Edits to a minibinder against PCu(A)C

The target was the copper chaperone PCu(A)C from Kordiimonas, or possibly one domain of it.

Target sequence: MKKLLLSTLILIANFYTPAASMHEGDDHVHGLEISQPWARQTGNRTVSAAIYMNVANKGAFLDQLIDVTSDAAERVQVHQSLEQDGIMRMHHVSALPIAPNENLAFEPGGYHIMLTRLASPLKEGDIFPVTLTFEKAGDVTVHVLVTGIAGLQE

Starting binder sequence: QINLGDLIVTADIDEIELKETEEVYDAKAPITIEFGGERYETEAKLRYDKKTEDLEIRLRRISGEELAIPDTELMIKIFEIFDRAMQ

Structure prediction before any mutation:
Amino acid sequence: MKKLLLSTLILIANFYTPAASMHEGDDHVHGLEISQPWARQTGNRTVSAAIYMNVANKGAFLDQLIDVTSDAAERVQVHQSLEQDGIMRMHHVSALPIAPNENLAFEPGGYHIMLTRLASPLKEGDIFPVTLTFEKAGDVTVHVLVTGIAGLQE
Amino acid sequence: QINLGDLIVTADIDEIELKETEEVYDAKAPITIEFGGERYETEAKLRYDKKTEDLEIRLRRISGEELAIPDTELMIKIFEIFDRAMQ
């Protein structure tokens, strides 16, 4: 089974791999798992949106999210929301470390990918690509599901 | 699982005060927030740092805790009002 890892494809392709002996914590170049990327639908006049997701580092080494791009908006950035002394803040995060075995949630009120000046409104049921660039893993393209106004449902 | 379908933030464009320095935009405006069948009239003060791209928003006499709206979603709606003025 020397070729069980025939693909450098991230995670989505992994369920085509036979259930051979994969060692937990093996040194994989592509140990990052991105799951459930979603964004809320927008109205026709709304030109900004947030993307949420889960990012898990199943690999043995620290990695960093260093860039995000998409044709869906003119500006695409990682931000962190927080409130301090009655002031709501969003901080631009230029490099987001993800430690081995860390599961980092992008969620309302925390980390998110901010889309500014959308090319078109996001409509429920739409799917659009976003590319995340990791320092070690490189480019990972995910397809963001546009949800209804209630957000992601179970 | 917060339903944001009825979140509406509005401002009169003529009431937006915007000041630009070399390093920041400072802005303020009266705004109306409508959410969950409730209506809130407040003043938003905003600072946008042009270098770091950090954003700060303060609402007069209203906290995020009182609105039960995640800060991310509320800030996006408020920023959108001022982003047009910064063009």

All structures and outcomes here came from computation, and no affinity was measured.

Step 1. With p.Tyr48Lys + p.Glu53Ile, the binder was predicted to rank below the parent sequence (the best design so far, here the starting binder). Both strand residues had engaged target Arg75, Tyr48 by a hydrogen bond and Glu53 by a salt bridge. Lys48 instead brought a positive charge near that arginine, a plausible penalty, while Ile53 packed against it and target His79.

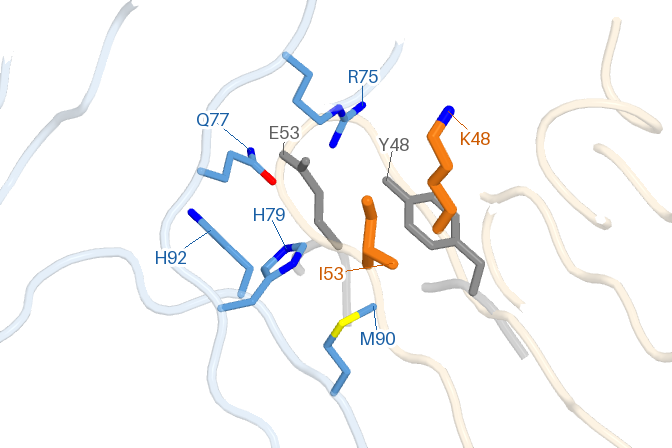
Binder edits p.Tyr48Lys + p.Glu53Ile by target Arg75, Gln77 and His79, with old side chains gray, new ones orange and target residues blue. In every panel, a dashed line is a polar contact in that particular model; the text follows the consensus of the predictions, so the two can differ.

Step 2. Introduced into the parent sequence, p.Glu53Lys + p.Lys77Asn produced a large predicted loss in binding. Lys53 gave up bonds to target Arg75 and Gln77 for a backbone hydrogen bond to His79 and packing on His92. In the binder's helix, Asn77 lost the lysine's hydrogen bond to target Thr46. Either edit could have been responsible.

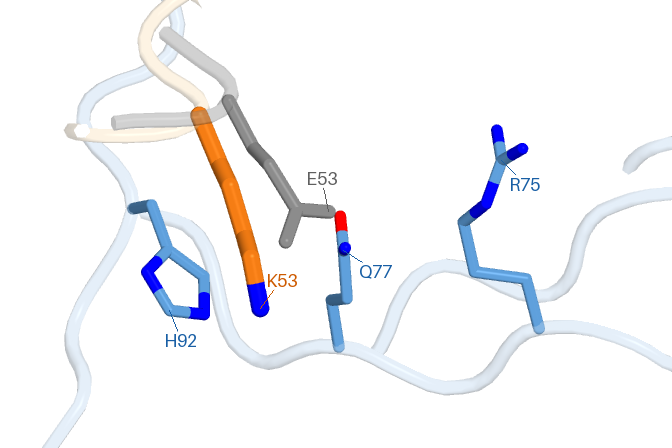
Binder edit p.Glu53Lys with target Arg75, Gln77 and His92.

Step 3. Once p.Asp71Leu + p.Glu80Asp was introduced, the modelled interaction strengthened. Helix residue Asp71 had sat near the like charge of target Glu83, whereas Leu71 packed against target Ser81, Leu82, Glu83 and Met88. The shorter Asp80 kept only its contact with target Thr46. Relief of repulsion and added packing offered a likely explanation, although neither edit was tested alone. Both were carried forward.

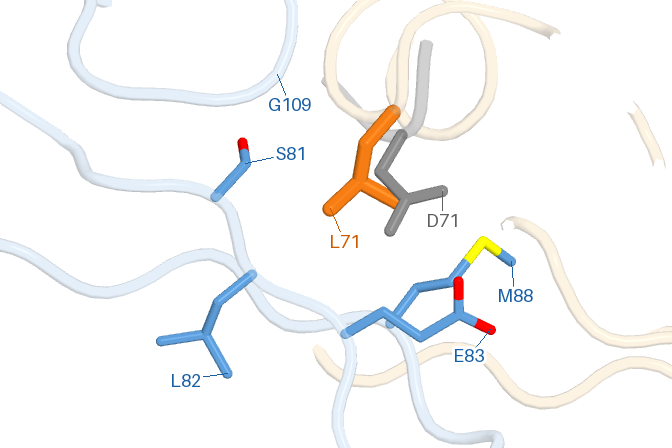
Binder edit p.Asp71Leu with target Ser81, Leu82, Glu83 and Met88.

Step 4. With p.Gln1Asn + p.Pro70Arg, the modelled binder appeared to bind far less tightly. Binder residue 1 made no lasting contact in either form. Pro70, in the loop before the helix, had rested on target Pro108, while Arg70 found no steady partner. Binder Leu4 and Leu59 also lost their packing on target Arg40 and Met88, respectively.

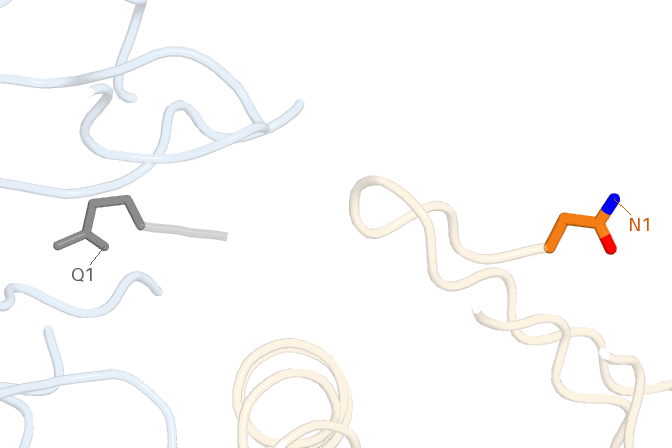
Binder edit p.Gln1Asn, with the old binder laid onto the new pose and no target residue near enough to draw.

Step 5. Predicted affinity for the p.Glu53Gly + p.Leu55Ile variant went up. Gly53 surrendered the salt bridge to target Arg75 and bonded to target His79 through its backbone. Ile55 preserved the leucine's strand pairing and packing with target Met90. The backbones of binder Lys50 and Thr52 gained hydrogen bonds to target Arg75 and Gln77, respectively. Glycine may have let this turn settle closer than isoleucine or lysine had, though its effect was not isolated. Both edits joined the parent sequence.

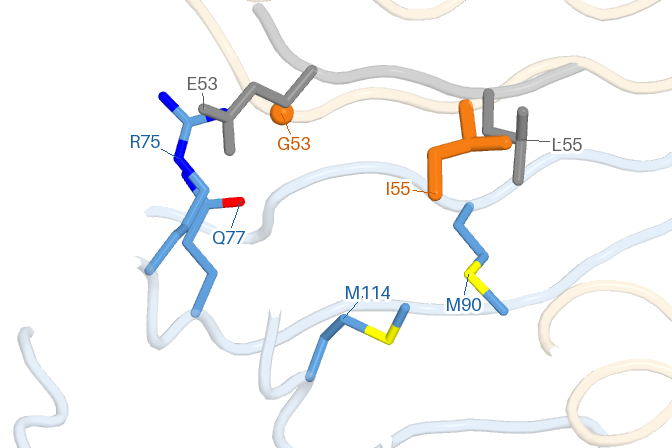
Binder edits p.Glu53Gly + p.Leu55Ile with target Arg75, Gln77 and Met90.

Step 6. The pair p.Thr52Ser + p.Pro70Arg was expected to weaken binding greatly. Ser52 retained the loop's backbone hydrogen bond to target Gln77. Arg70 replaced a glancing contact with target Pro108 and lay near the positive charge of target Arg40, on which binder Leu4 no longer packed. The new arginine was therefore the likelier cause.

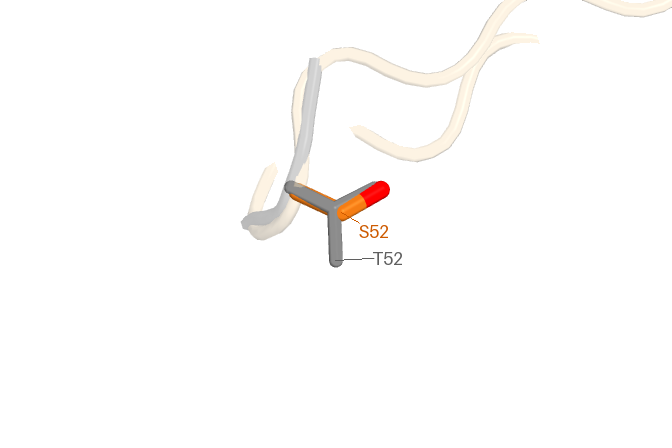
Binder edit p.Thr52Ser, with no target residue near enough to draw.

Step 7. With p.Pro70Arg + p.Ile76Val, the binder was predicted to rank far below the parent sequence. In the helix, the smaller Val76 kept target Ser48, Ala49 and Met114 but lost Ala50. Arg70 again approached target Arg40. Every variant carrying Arg70 had now fared much worse and lost binder Leu4's packing, implicating this edit, although charge repulsion was not evident in step 4.

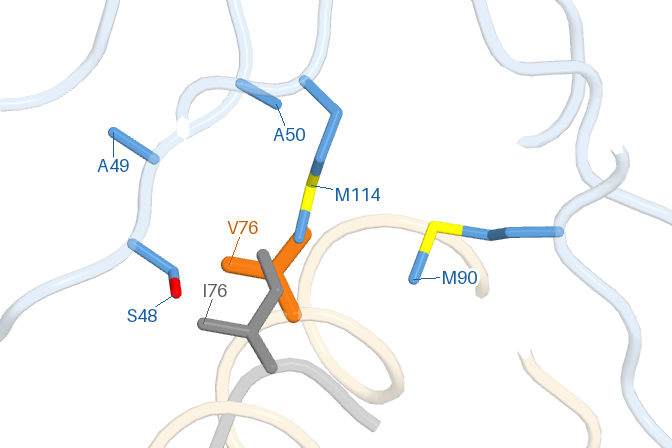
Binder edit p.Ile76Val with target Ser48, Ala49, Ala50 and Met114.

Step 8. Introduced into the parent sequence, p.Ile69Lys + p.Glu73Asp produced no net change in predicted binding and was not kept. Binder loop residue 69 had no stable target contact before or after. In the helix, Asp73 preserved the salt bridge to target Arg40 but lost the hydrogen bond to target Tyr52, suggesting that charge mattered more than reach.

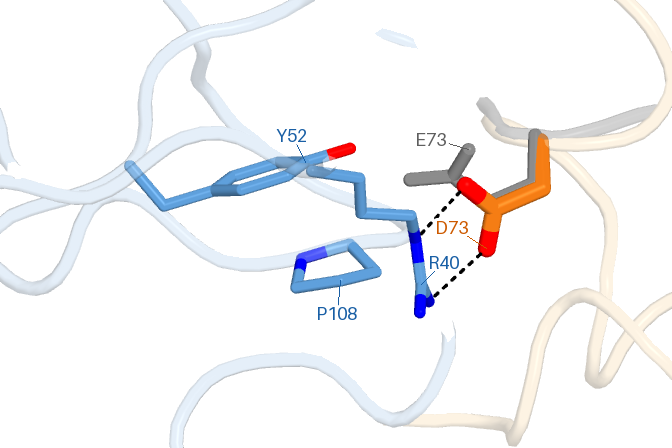
Binder edit p.Glu73Asp with target Arg40, Tyr52 and Pro108.

Step 9. Once p.Asp49Ala + p.Glu73Lys was introduced, the modelled interaction weakened. Binder strand residue 49 only grazed target Arg75 in either form. Lys73 lost the bonds to target Arg40 and Tyr52 and set a positive charge beside the arginine. Given the tolerance of aspartate in step 8, charge reversal was the probable cause.

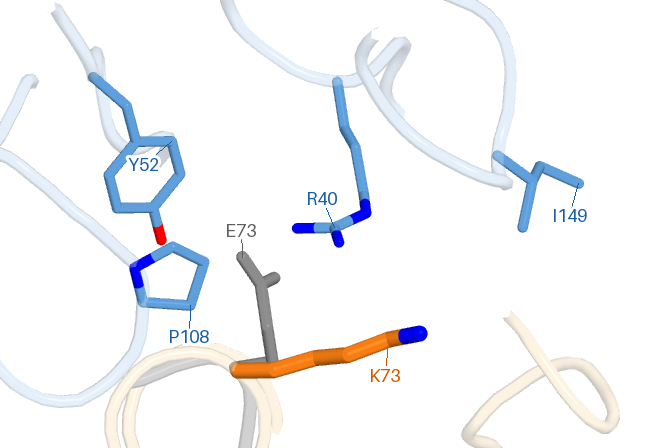
Binder edit p.Glu73Lys with target Arg40 and Tyr52.

Step 10. With p.Leu4Phe + p.Pro70Asn, the modelled binder appeared to bind about as tightly. Phe4, in the N-terminal loop, stayed on target Arg40 and also reached Pro108. The uncharged Asn70 hydrogen-bonded to the backbone of target Pro108 and Gly109, while binder Asp80 lost a bond to target Ser48. Proline thus seemed replaceable, but the parent sequence was retained.

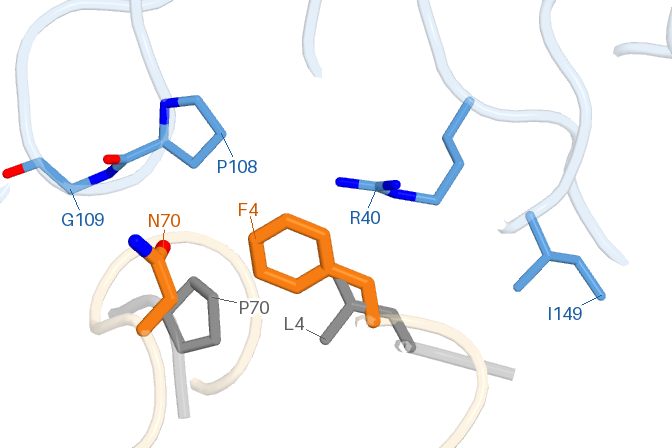
Binder edits p.Leu4Phe + p.Pro70Asn with target Arg40, Pro108 and Gly109.

Step 11. Predicted affinity for the p.Gly64Arg + p.Leu71Ile variant stayed about the same, and it was not adopted. Loop residue Arg64 exchanged a backbone hydrogen bond to target Glu83 for a salt bridge and packing, while binder Glu65 lost its bond to that residue. Ile71 kept all the leucine's contacts and added target Gly109, consistent with a site that accepted either aliphatic side chain.

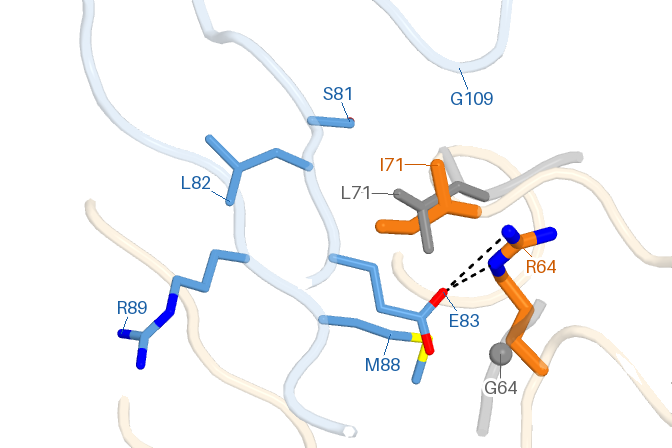
Binder edits p.Gly64Arg + p.Leu71Ile with target Ser81, Leu82, Glu83 and Met88.

Step 12. The pair p.Asp80His + p.Asp83Tyr was expected to leave binding essentially as it was. Late in the helix, His80 traded the hydrogen bonds that Asp80 by then made to target Ser48 for one to the Arg45 backbone. Tyr83 replaced a salt bridge to target Arg117 with packing against it. These exchanges may have balanced, and neither edit was kept.

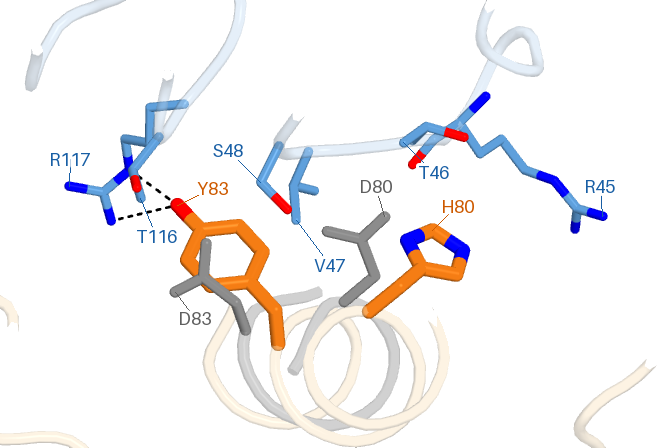
Binder edits p.Asp80His + p.Asp83Tyr with target Arg45, Thr46, Ser48 and Arg117.

Step 13. With p.Lys50Tyr + p.Leu71His, the binder was predicted to rank below the parent sequence. Tyr50 maintained the loop's backbone hydrogen bond to target Arg75. His71 gained a hydrogen bond to target Glu83 but no longer packed on Ser81 or Leu82. As in step 3, nonpolar packing seemed to suit this site better than a polar group.

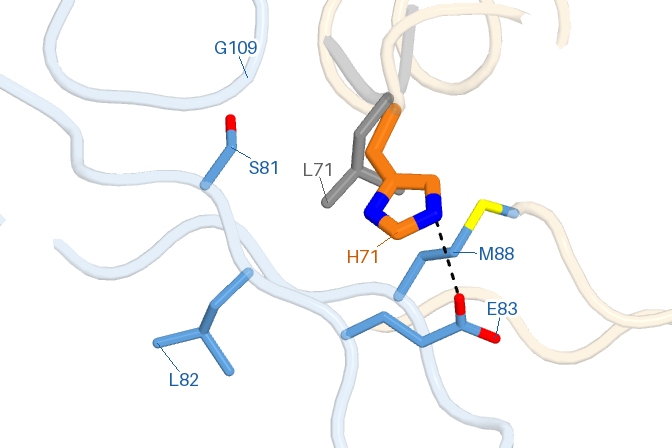
Binder edit p.Leu71His with target Ser81, Leu82, Glu83 and Met88.

Step 14. Introduced into the parent sequence, p.Ile57Val + p.Arg58Lys produced no net change in predicted binding and was set aside. Val57 conserved both strand pairing and packing with target Met88. Lys58 only brushed target Asp85, Gly86 and Ile87, whereas the arginine had packed on Ile87. That packing apparently contributed little.

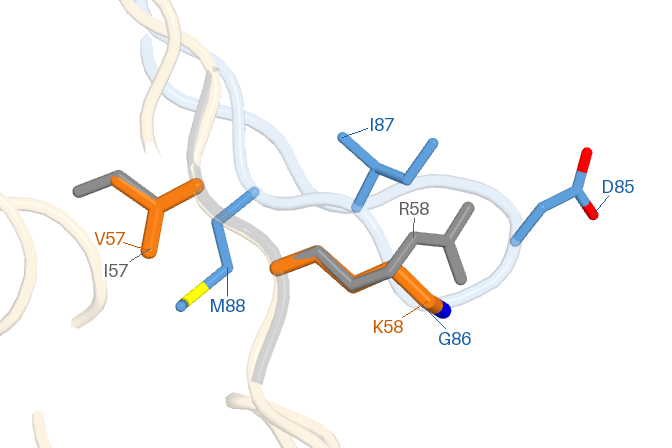
Binder edits p.Ile57Val + p.Arg58Lys with target Asp85, Gly86, Ile87 and Met88.

Step 15. Once p.Arg58Thr + p.Thr72Tyr was introduced, the modelled interaction weakened sharply. Thr58 made only light contact with target Gly86 and Ile87. Helix residue Thr72 had hydrogen-bonded to target Ser81 and the Gly109 backbone while packing on Met90 and His112. Tyr72 lost both bonds and lay against target Ser81, Leu82 and Gly109 instead. Since loosening residue 58 had been tolerated, the ring was probably too bulky for the threonine's site.

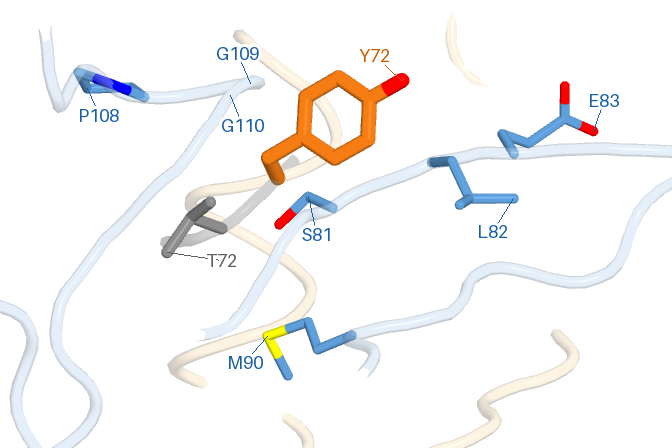
Binder edit p.Thr72Tyr with target Ser81, Leu82, Met90 and Gly109.

Step 16. With p.Asp54Ser + p.Leu59Ala, the modelled binder appeared to bind less tightly. Ser54 bonded to the side chain of target His92 rather than its backbone, and Ala59 exchanged packing on target Met88 for a backbone hydrogen bond. Binder Ile55 switched its backbone pairing from target Met90 to His92, and binder Lys50 and Thr52 lost their hydrogen bonds. The strand seemed to have slipped, though neither edit could be singled out.

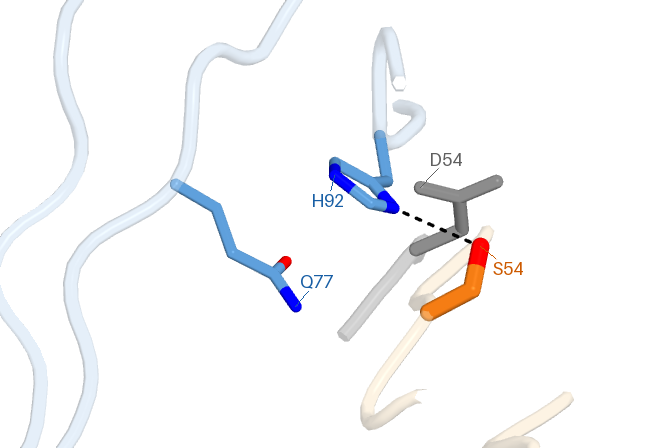
Binder edit p.Asp54Ser with target Gln77 and His92, the old binder laid onto the new pose.

The best design was that of step 5, carrying p.Glu53Gly + p.Leu55Ile + p.Asp71Leu + p.Glu80Asp. It was predicted to bind far better than the starting binder, with a confidently modelled interface.

Final binder sequence: QINLGDLIVTADIDEIELKETEEVYDAKAPITIEFGGERYETEAKLRYDKKTGDIEIRLRRISGEELAIPLTELMIKIFDIFDRAMQ

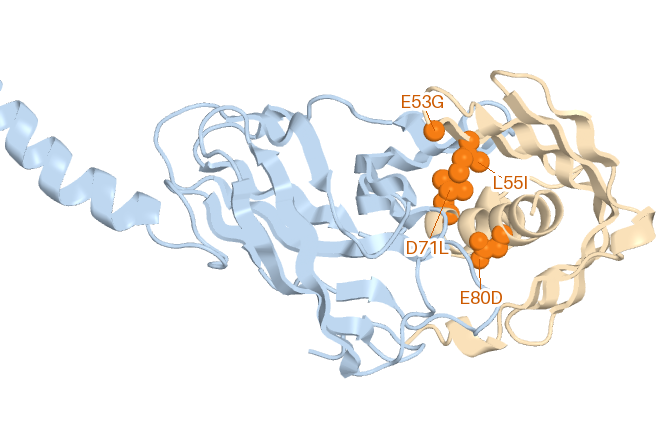
The whole final complex, with the target pale blue, the binder pale orange and side chains that differ from the start as orange spheres.

Overall, the predictions favored a binder that met this target with a strand and a helix. The strand paired with target Met88 and Met90 through aliphatic residues at binder positions 55 and 57, supported by Leu59. Ahead of it, a turn ending in Gly53 offered backbone hydrogen bonds to target Arg75, Gln77 and His79.

In the helix, the predictions favored leucine or isoleucine at 71 beside target Glu83 and Met88, the small, hydrogen-bonding Thr72 between target Ser81 and Gly109, and an acidic residue at 73 facing target Arg40. Binder Met75 and Ile76 supplied further nonpolar packing, while positions 80 and 83 tolerated quite different chemistry. Because edits came in pairs, these preferences remained inferences. The models argued against positive charge at binder positions 48, 70 and 73 near the target's arginines, aspartate or histidine at 71, a bulky ring at 72, and changes that shifted the strand pairing.